Biochemist: The target is a nucleotidyltransferase domain-containing protein from Myxococcia: MTERQIRKAIAKVLAGFSAELRGVRVVLFGSRARGTARPRSDYDLGLLGSGRLDARLLFDIRDALERLPTLARFDVVDLGRSDEQFRSRVLEHAEVIFHA

The starting antibody Fv, numbered sequentially along each chain, is: VH: QVQLPESGPRLVKPSETLSLTCSVSGESISKSRRLWTWIRQHPGKGLEWIGNIDHDGSTNYSPSLKTRLTISIDTSKNQFYLRLNSATAADTAVYYCARATTLASDIGPILLGIDVWGQGTTVTVSS VL: DIVMTQSPLSLPVTPGEPASISCRSSQSLFNIQGGNSLDWYLQKPGQSPQLLIYLNFLRASGVPDRFSGSGSGTYFTLKISRVEAEDVGVYYCMQSFQASSTFGQGTKVEIK

Co-folded model of the target and the binder:
Amino acid sequence: MTERQIRKAIAKVLAGFSAELRGVRVVLFGSRARGTARPRSDYDLGLLGSGRLDARLLFDIRDALERLPTLARFDVVDLGRSDEQFRSRVLEHAEVIFHA
Amino acid sequence: QVQLPESGPRLVKPSETLSLTCSVSGESISKSRRLWTWIRQHPGKGLEWIGNIDHDGSTNYSPSLKTRLTISIDTSKNQFYLRLNSATAADTAVYYCARATTLASDIGPILLGIDVWGQGTTVTVSS
Amino acid sequence: DIVMTQSPLSLPVTPGEPASISCRSSQSLFNIQGGNSLDWYLQKPGQSPQLLIYLNFLRASGVPDRFSGSGSGTYFTLKISRVEAEDVGVYYCMQSFQASSTFGQGTKVEIK
Repeated sequence: MTERQIRKAIAKVLAGFSAELRGVRVVLFGSRARGTARPRSDYDLGLLGSGRLDARLLFDIRDALERLPTLARFDVVDLGRSDEQFRSRVLEHAEVIFHA
Repeated sequence: QVQLPESGPRLVKPSETLSLTCSVSGESISKSRRLWTWIRQHPGKGLEWIGNIDHDGSTNYSPSLKTRLTISIDTSKNQFYLRLNSATAADTAVYYCARATTLASDIGPILLGIDVWGQGTTVTVSS
Repeated sequence: DIVMTQSPLSLPVTPGEPASISCRSSQSLFNIQGGNSLDWYLQKPGQSPQLLIYLNFLRASGVPDRFSGSGSGTYFTLKISRVEAEDVGVYYCMQSFQASSTFGQGTKVEIK
């Protein structure tokens, strides 16, 4: 799959979680968002929700993404619960890729 | 460390132009995902948002000040500026320059707060 | 213009107790893509303002976890779970839903 195809596939997987992702933004961050990604680079997804997100939701999203027909790996992070300095640095180059 | 000292005349006569400079240190003002912001605080009062400018020179202005207000940027000097024409005593305030950071989205930039503030400079408009 | 109205305007507090400040907007600050575009700021005596909370619920770097934001649409609350002496100052909400932002009038928090 091309990067464009993978990004479209990510959005489709996330749409299957629309009820759980209501009021949650999903951002792409890391090397894929900066345009510095290598072919083996992960897709780093951050969730920005109001309050806590269920750890099961993060696992289910990552599991669904890992089933895509690609060798790319996926990381799913609850940015609302992450370290504030880390979040600030990540969001400088992030882009919103999904909203419910 | 990003710092935003304000400078300019501390006394302005009525009807003249209030002009301030914000000198940015610790990062390039050409950096994307930034809104370079002016805020003021009248004596004994709260904060009033004035306007902002991005690295490309696109501006947003407070509607109440828009007809008198110009914000500009000079990337070669790493500075941005406030001009407020036809000053009156009502423009007497502490003026802050500040930095806001934005998140990209398909509907435009989303503000992530005004996270760096200057120390403020007092401007008095009096005859 | 979006008008931001804070309550109370003056809040005497006792250290160790919770405190709550409300902010009401004249129109909804919720964007389905952006969430609620509402910030909270603290101006300690003699200091420049500092960011506490952005996008209603995200703490800025270095802000203690005793500060939290909640609410949606037109009504928002800043809570301090256990007030400390260093928390005195004037608290402001600000909307960034429009490109032209507006602040609330401020809430002065002081030790009684």

Structural biologist: Every structure and effect we discuss is a prediction, and none rests on a binding measurement.

Biochemist: With H: and L: marking the antibody's heavy and light chains, and target residues unprefixed, what does L:F57K do?

Structural biologist: The predicted effect is strongly negative, so the starting design remains our baseline, the best so far. L:Phe57 in CDR-L2 rests against the target loop at Gly49 and Ser50, and with lysine there is no reliable bound structure. Such small residues leave backbone exposed, which probably suits a flat ring better than a flexible, charged chain.

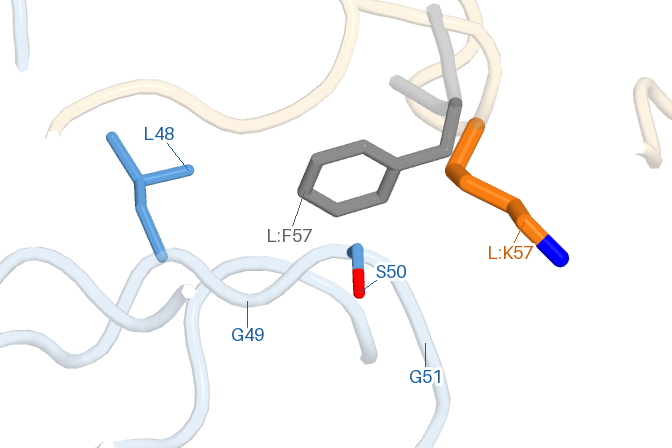
L:F57K beside target Leu48, Gly49, Ser50 and Gly51, with the old side chain gray, the new one orange and target residues blue. These views use one predicted model apiece and draw its polar contacts as dashes; the text follows the consensus of the predictions, so the two can differ.

Biochemist: What about H:I110V?

Structural biologist: Predicted affinity increases greatly, and this variant becomes the baseline. In CDR-H3, valine lies against Arg25 as isoleucine does, with one carbon fewer. Elsewhere, H:Ile107 now meets His99, and L:Ile32 and L:Gly35 gain backbone-to-backbone hydrogen bonds with Gly23, although L:Gln33 loses its hydrogen bond to His99. The smaller side chain may let CDR-L1 settle closer to the target.

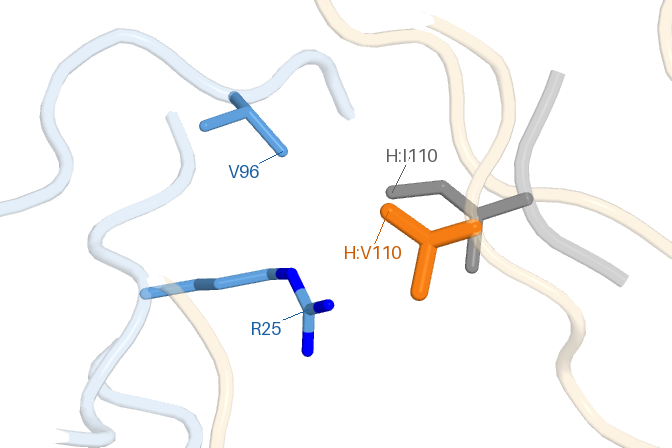
H:I110V with target Arg25 and Val96.

Biochemist: How does H:V110R/L:F57Y fare?

Structural biologist: It is far less likely to bind, by the model, and is set aside. In the baseline, H:Val110 touches Arg25 and L:Phe57 covers Gly49 through Gly51; the variant cannot be placed with confidence. Arginine could repel Arg25, and tyrosine's hydroxyl could crowd the loop, but their effects cannot be separated.

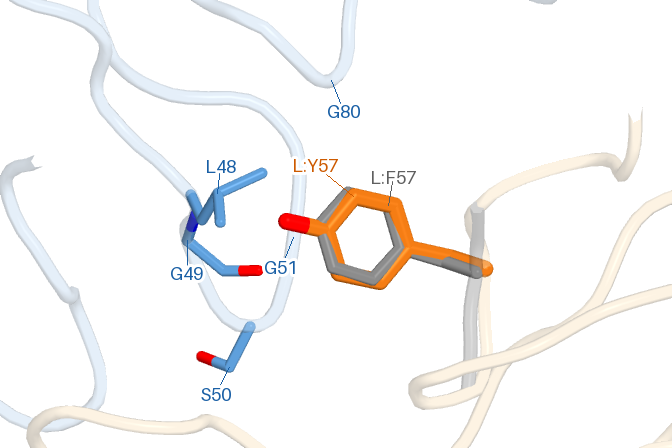
L:F57Y, laid onto the baseline's pose, near target Leu48 through Gly51 and Gly80.

Biochemist: And H:I107L/L:N31D?

Structural biologist: The predicted effect is positive, and both replacements carry forward. H:Leu107 in CDR-H3 keeps isoleucine's contact with His99. In CDR-L1, L:Asn31 only grazes Gly23, while L:Asp31 grazes Arg25 too. A negative charge near that arginine may help, as may leucine's different branching, but the contacts change too little to explain the gain.

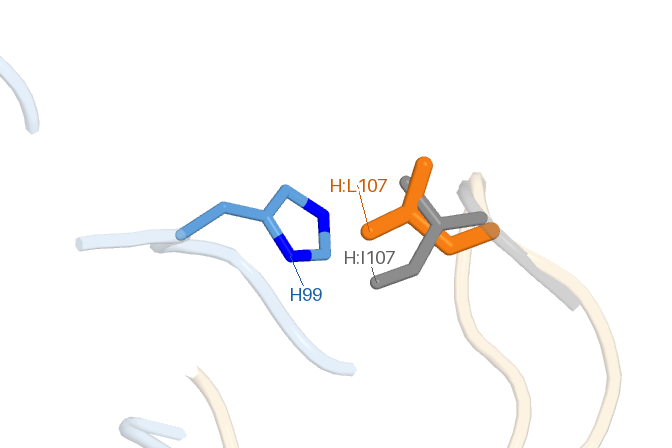
H:I107L next to target His99.

Biochemist: What happens with L:I32V/L:L58F?

Structural biologist: Predicted affinity is about the same, so the baseline stays. L:Val32 keeps isoleucine's contact with Arg22 and backbone bond to Gly23. In CDR-L2, L:Phe58 sits against Leu48, Gly80 and Arg87 just as leucine does, though neighbouring L:Phe57 loses Gly49. Both positions seem to tolerate these hydrophobic alternatives, unless opposite effects cancel.

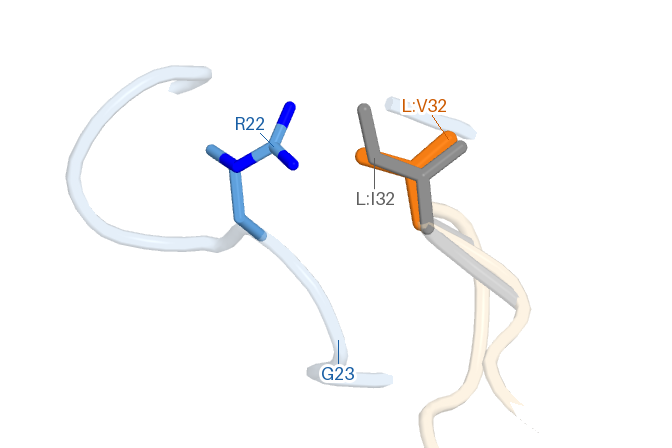
L:I32V alongside target Arg22 and Gly23.

Biochemist: What does H:R33Y do in CDR-H1?

Structural biologist: Predicted affinity decreases sharply, and arginine stays. H:Arg33 hydrogen-bonds to the backbone of Glu92, His93 and Ala94, at the end of a target helix. Tyrosine still leans on Glu92 and His93 but makes none of those bonds, and the salt bridge from H:Lys31 to Glu92 also disappears. This suggests that packing alone cannot stand in for polar contacts here.

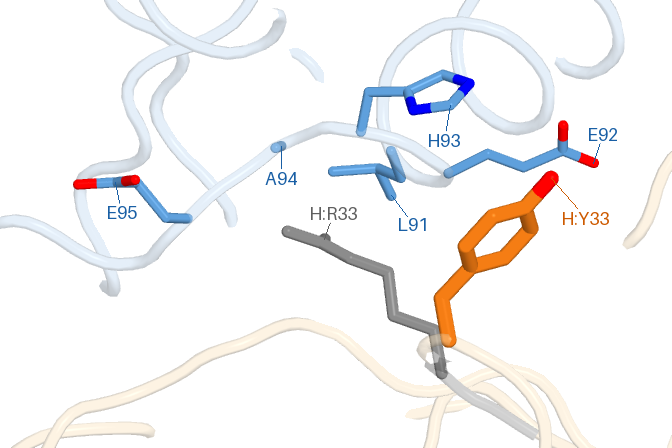
H:R33Y with target residues Leu91 through Glu95.

Biochemist: How about L:G34K/L:Y54N?

Structural biologist: The pair has a large negative predicted effect and is dropped. In the baseline, the backbone of L:Gly34 in CDR-L1 hydrogen-bonds to Arg25, and framework residue L:Tyr54 hydrogen-bonds to Arg87. No trustworthy arrangement emerges for the variant. Lysine would bring positive charge toward Arg25, and asparagine may be too short to reach Arg87; either could be responsible.

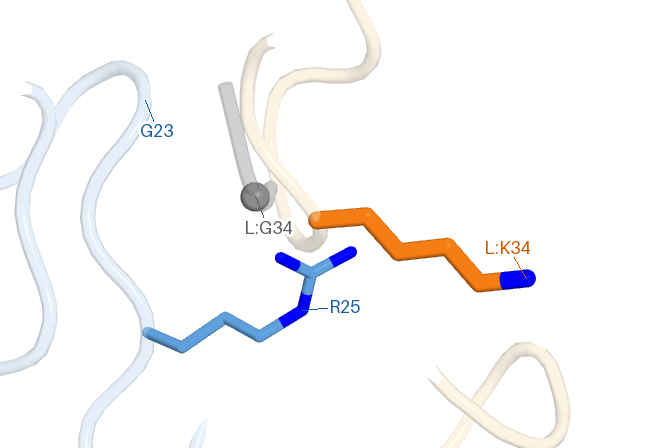
L:G34K, superimposed on the baseline's pose, with target Gly23 and Arg25.

Biochemist: And L:I32M/L:G34Y?

Structural biologist: By the model, this variant is much less likely to bind, so neither replacement is kept. L:Met32 preserves the contacts with Arg22 and Gly23. L:Tyr34 keeps the backbone bond to Arg25 and now presses against that residue, as does L:Leu55, but L:Gly35 loses its backbone bond to Gly23. Glycine may permit a loop shape worth more than the added packing, though methionine could share the blame.

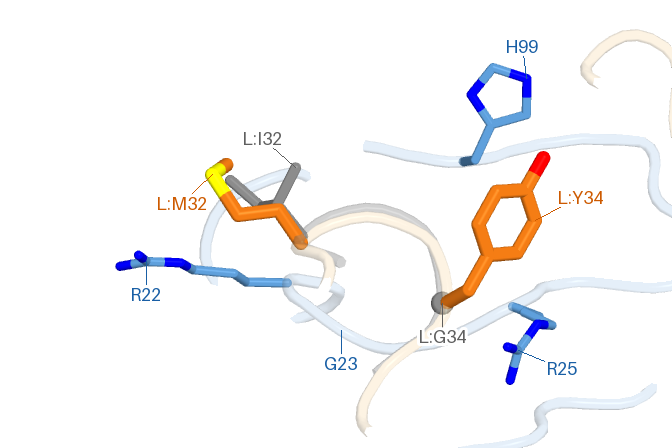
L:I32M/L:G34Y among target Arg22, Gly23, Arg25 and His99.

Biochemist: What comes of H:L103H/L:F57I?

Structural biologist: A large decrease in predicted affinity leaves the baseline in place. H:Leu103 in CDR-H3 sits on a hydrophobic patch formed by Val27, Ala94 and Val96, while L:Phe57 covers Gly49 through Gly51. The variant's placement is too uncertain to assign contacts. Polar histidine may suit the patch poorly, and branched isoleucine lacks phenylalanine's flat face.

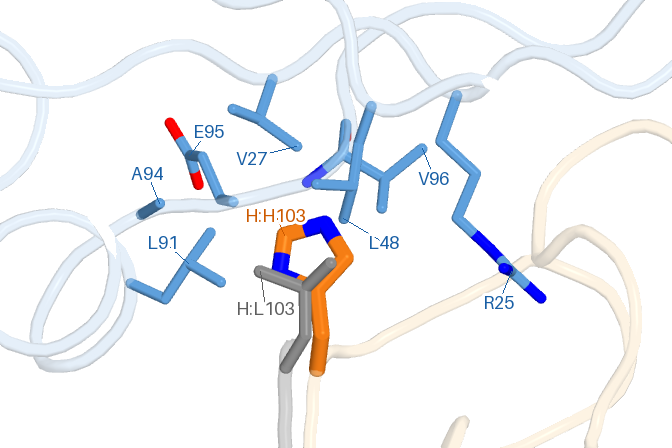
H:L103H, laid onto the baseline's pose, amid target residues including Val27, Ala94 and Val96.

Biochemist: What is the effect of L:F30D?

Structural biologist: The predicted effect is negative, and phenylalanine is retained. L:Phe30 in CDR-L1 lies against Arg22 and Gly23, whereas aspartate finds no stable contact. L:Ile32 also loses its hold on both residues, and H:Leu107 leaves His99. The ring probably helps seat the loop, and a nearby arginine is no guarantee that an acid will form a salt bridge.

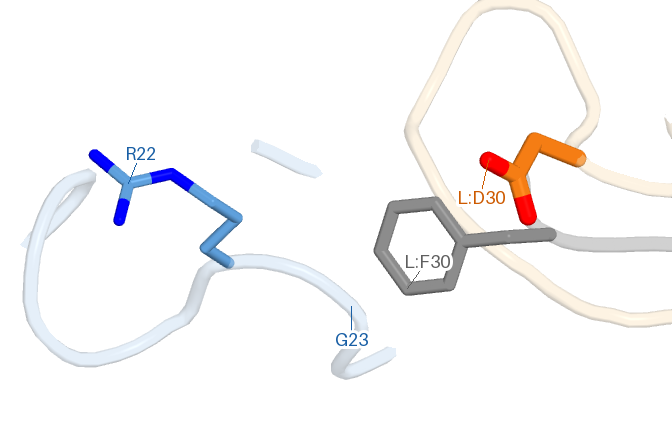
L:F30D near target Arg22 and Gly23.

Biochemist: Where does H:K31Q/H:L112Y lead?

Structural biologist: Binding becomes far less likely, by the model, and the baseline holds. H:Lys31 in CDR-H1 forms a salt bridge with Glu92, and H:Leu112 in CDR-H3 touches Leu91 on the same helix. The variant yields no dependable complex. Glutamine removes the charge and tyrosine may be too bulky, but neither is tested alone.

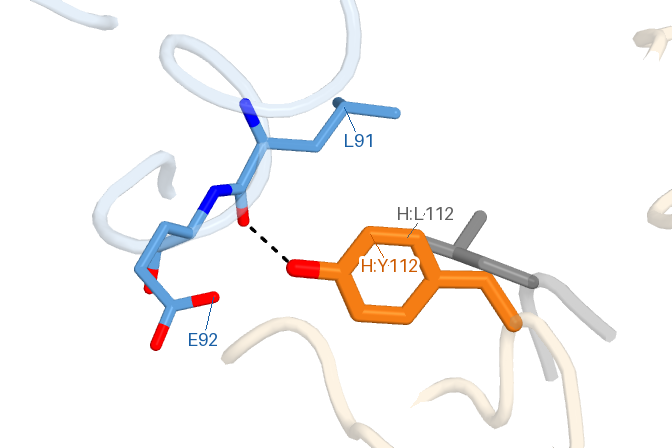
H:L112Y beside target Leu91 and Glu92.

Biochemist: What about H:L103M/L:F57Q?

Structural biologist: Predicted affinity decreases steeply, so both are discarded. H:Met103 keeps Val27 and Val96 but trades Ala94 for Leu48. L:Gln57 hydrogen-bonds to the Gly49 backbone, yet of the ring's packing only that with Ser50 survives. L:Asp31 gains a salt bridge to Arg25, while packing is lost between H:Arg33 and Glu92, H:Val110 and Arg25, and L:Ile32 and Arg22. The new polar bonds apparently fail to offset a looser fit.

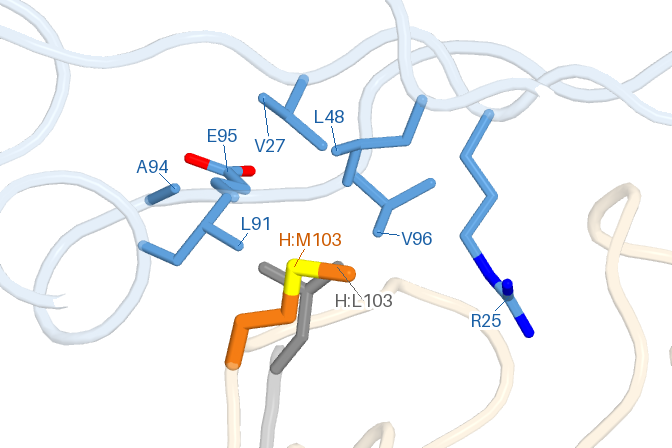
H:L103M surrounded by target residues including Val27, Leu48, Ala94 and Val96.

Biochemist: How does H:A104P/L:Q33T compare?

Structural biologist: It is more likely to bind, by the model, and becomes the baseline. H:Pro104 in CDR-H3 keeps alanine's backbone hydrogen bond with Val96, on a target strand, while giving up contact with Glu95. L:Thr33 in CDR-L1 touches His99 as glutamine does. These contacts do not explain the gain; proline might stiffen the loop in its bound shape, but threonine could also contribute.

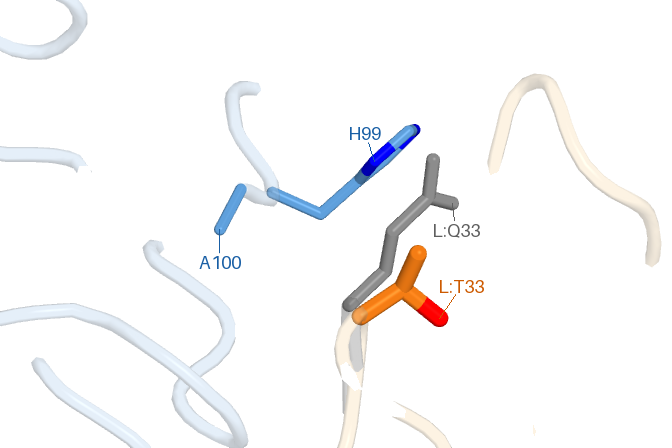
L:Q33T with target His99 and Ala100.

Biochemist: And L:F30P/L:F57L?

Structural biologist: The predicted effect is strongly negative, and both phenylalanines stay. L:Pro30 loses the ring's contact with Gly23 and has no lasting partner, while L:Leu57 reaches Ser50 but neither flanking glycine. H:Pro104 picks up Glu95, but H:Leu103 loses Val27, L:Thr33 loses His99, and L:Ile32 loses its backbone bond to Gly23. Removing the two rings seems to unsettle several loops at once.

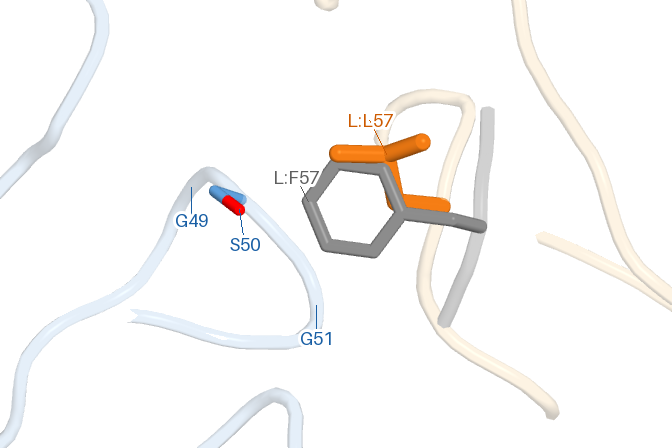
L:F57L against target Gly49, Ser50 and Gly51.

Biochemist: What does H:R33N do?

Structural biologist: Predicted affinity is essentially unchanged, and the baseline keeps arginine. Asparagine gives up arginine's packing and its bonds to His93 and Ala94, but hydrogen-bonds to both the backbone and side chain of Glu92. H:Pro104 also gains contact with Glu95. Since tyrosine fares so poorly here, hydrogen bonding to Glu92 may matter more than length or positive charge.

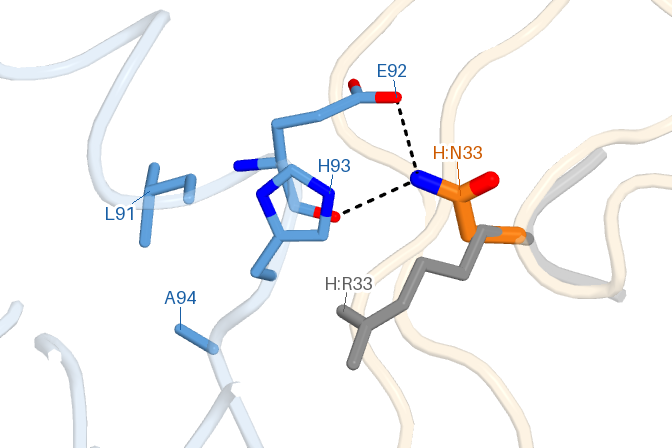
H:R33N by target Leu91, Glu92, His93 and Ala94.

Biochemist: Which design is best overall?

Structural biologist: The one carrying H:A104P/H:I107L/H:I110V/L:N31D/L:Q33T, whose predicted affinity is far above that of the start: VH: QVQLPESGPRLVKPSETLSLTCSVSGESISKSRRLWTWIRQHPGKGLEWIGNIDHDGSTNYSPSLKTRLTISIDTSKNQFYLRLNSATAADTAVYYCARATTLPSDLGPVLLGIDVWGQGTTVTVSS VL: DIVMTQSPLSLPVTPGEPASISCRSSQSLFDITGGNSLDWYLQKPGQSPQLLIYLNFLRASGVPDRFSGSGSGTYFTLKISRVEAEDVGVYYCMQSFQASSTFGQGTKVEIK

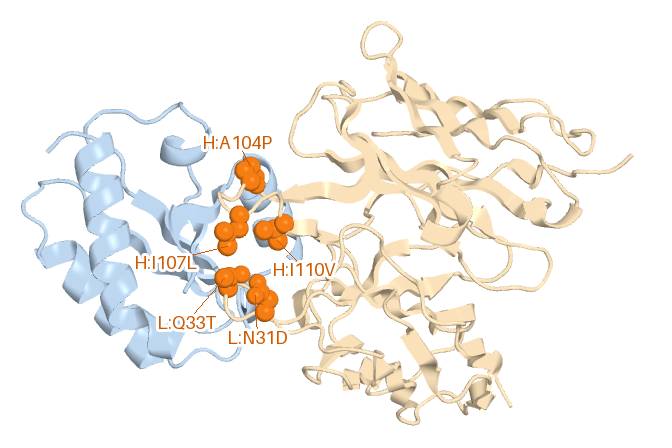
The whole final complex, with the target pale blue, the binder pale orange and side chains that differ from the start as orange spheres.

Biochemist: So what does this target want from a binder?

Structural biologist: The predictions favor flat hydrophobic rings on its glycine-containing loops: L:Phe57 over Gly49 through Gly51, and L:Phe30 at Gly23. They also favor close backbone pairing, from L:Ile32 and L:Gly35 to Gly23 and from H:Pro104 to Val96. Compact H:Val110 beside Arg25 is the one gain traceable to a single replacement.

Around Glu92, they favor polar partners: salt bridges from H:Lys31 and H:Arg34, and hydrogen bonds from H:Arg33 or H:Asn33. The best design also keeps aliphatic H:Leu103 on the Val27 and Val96 patch, H:Leu112 on Leu91 and hydrophobic L:Leu58 by Leu48, with L:Tyr54 bonding to Arg87 and L:Arg59 pairing with Glu84.

They argue against lysine in place of L:Phe57, aspartate in place of L:Phe30 and tyrosine in place of H:Arg33. With less certainty, because the replacements come in pairs, they also discourage other substitutes for L:Phe57, bulk at L:Gly34, changes to H:Leu103 and added positive charge near Arg25.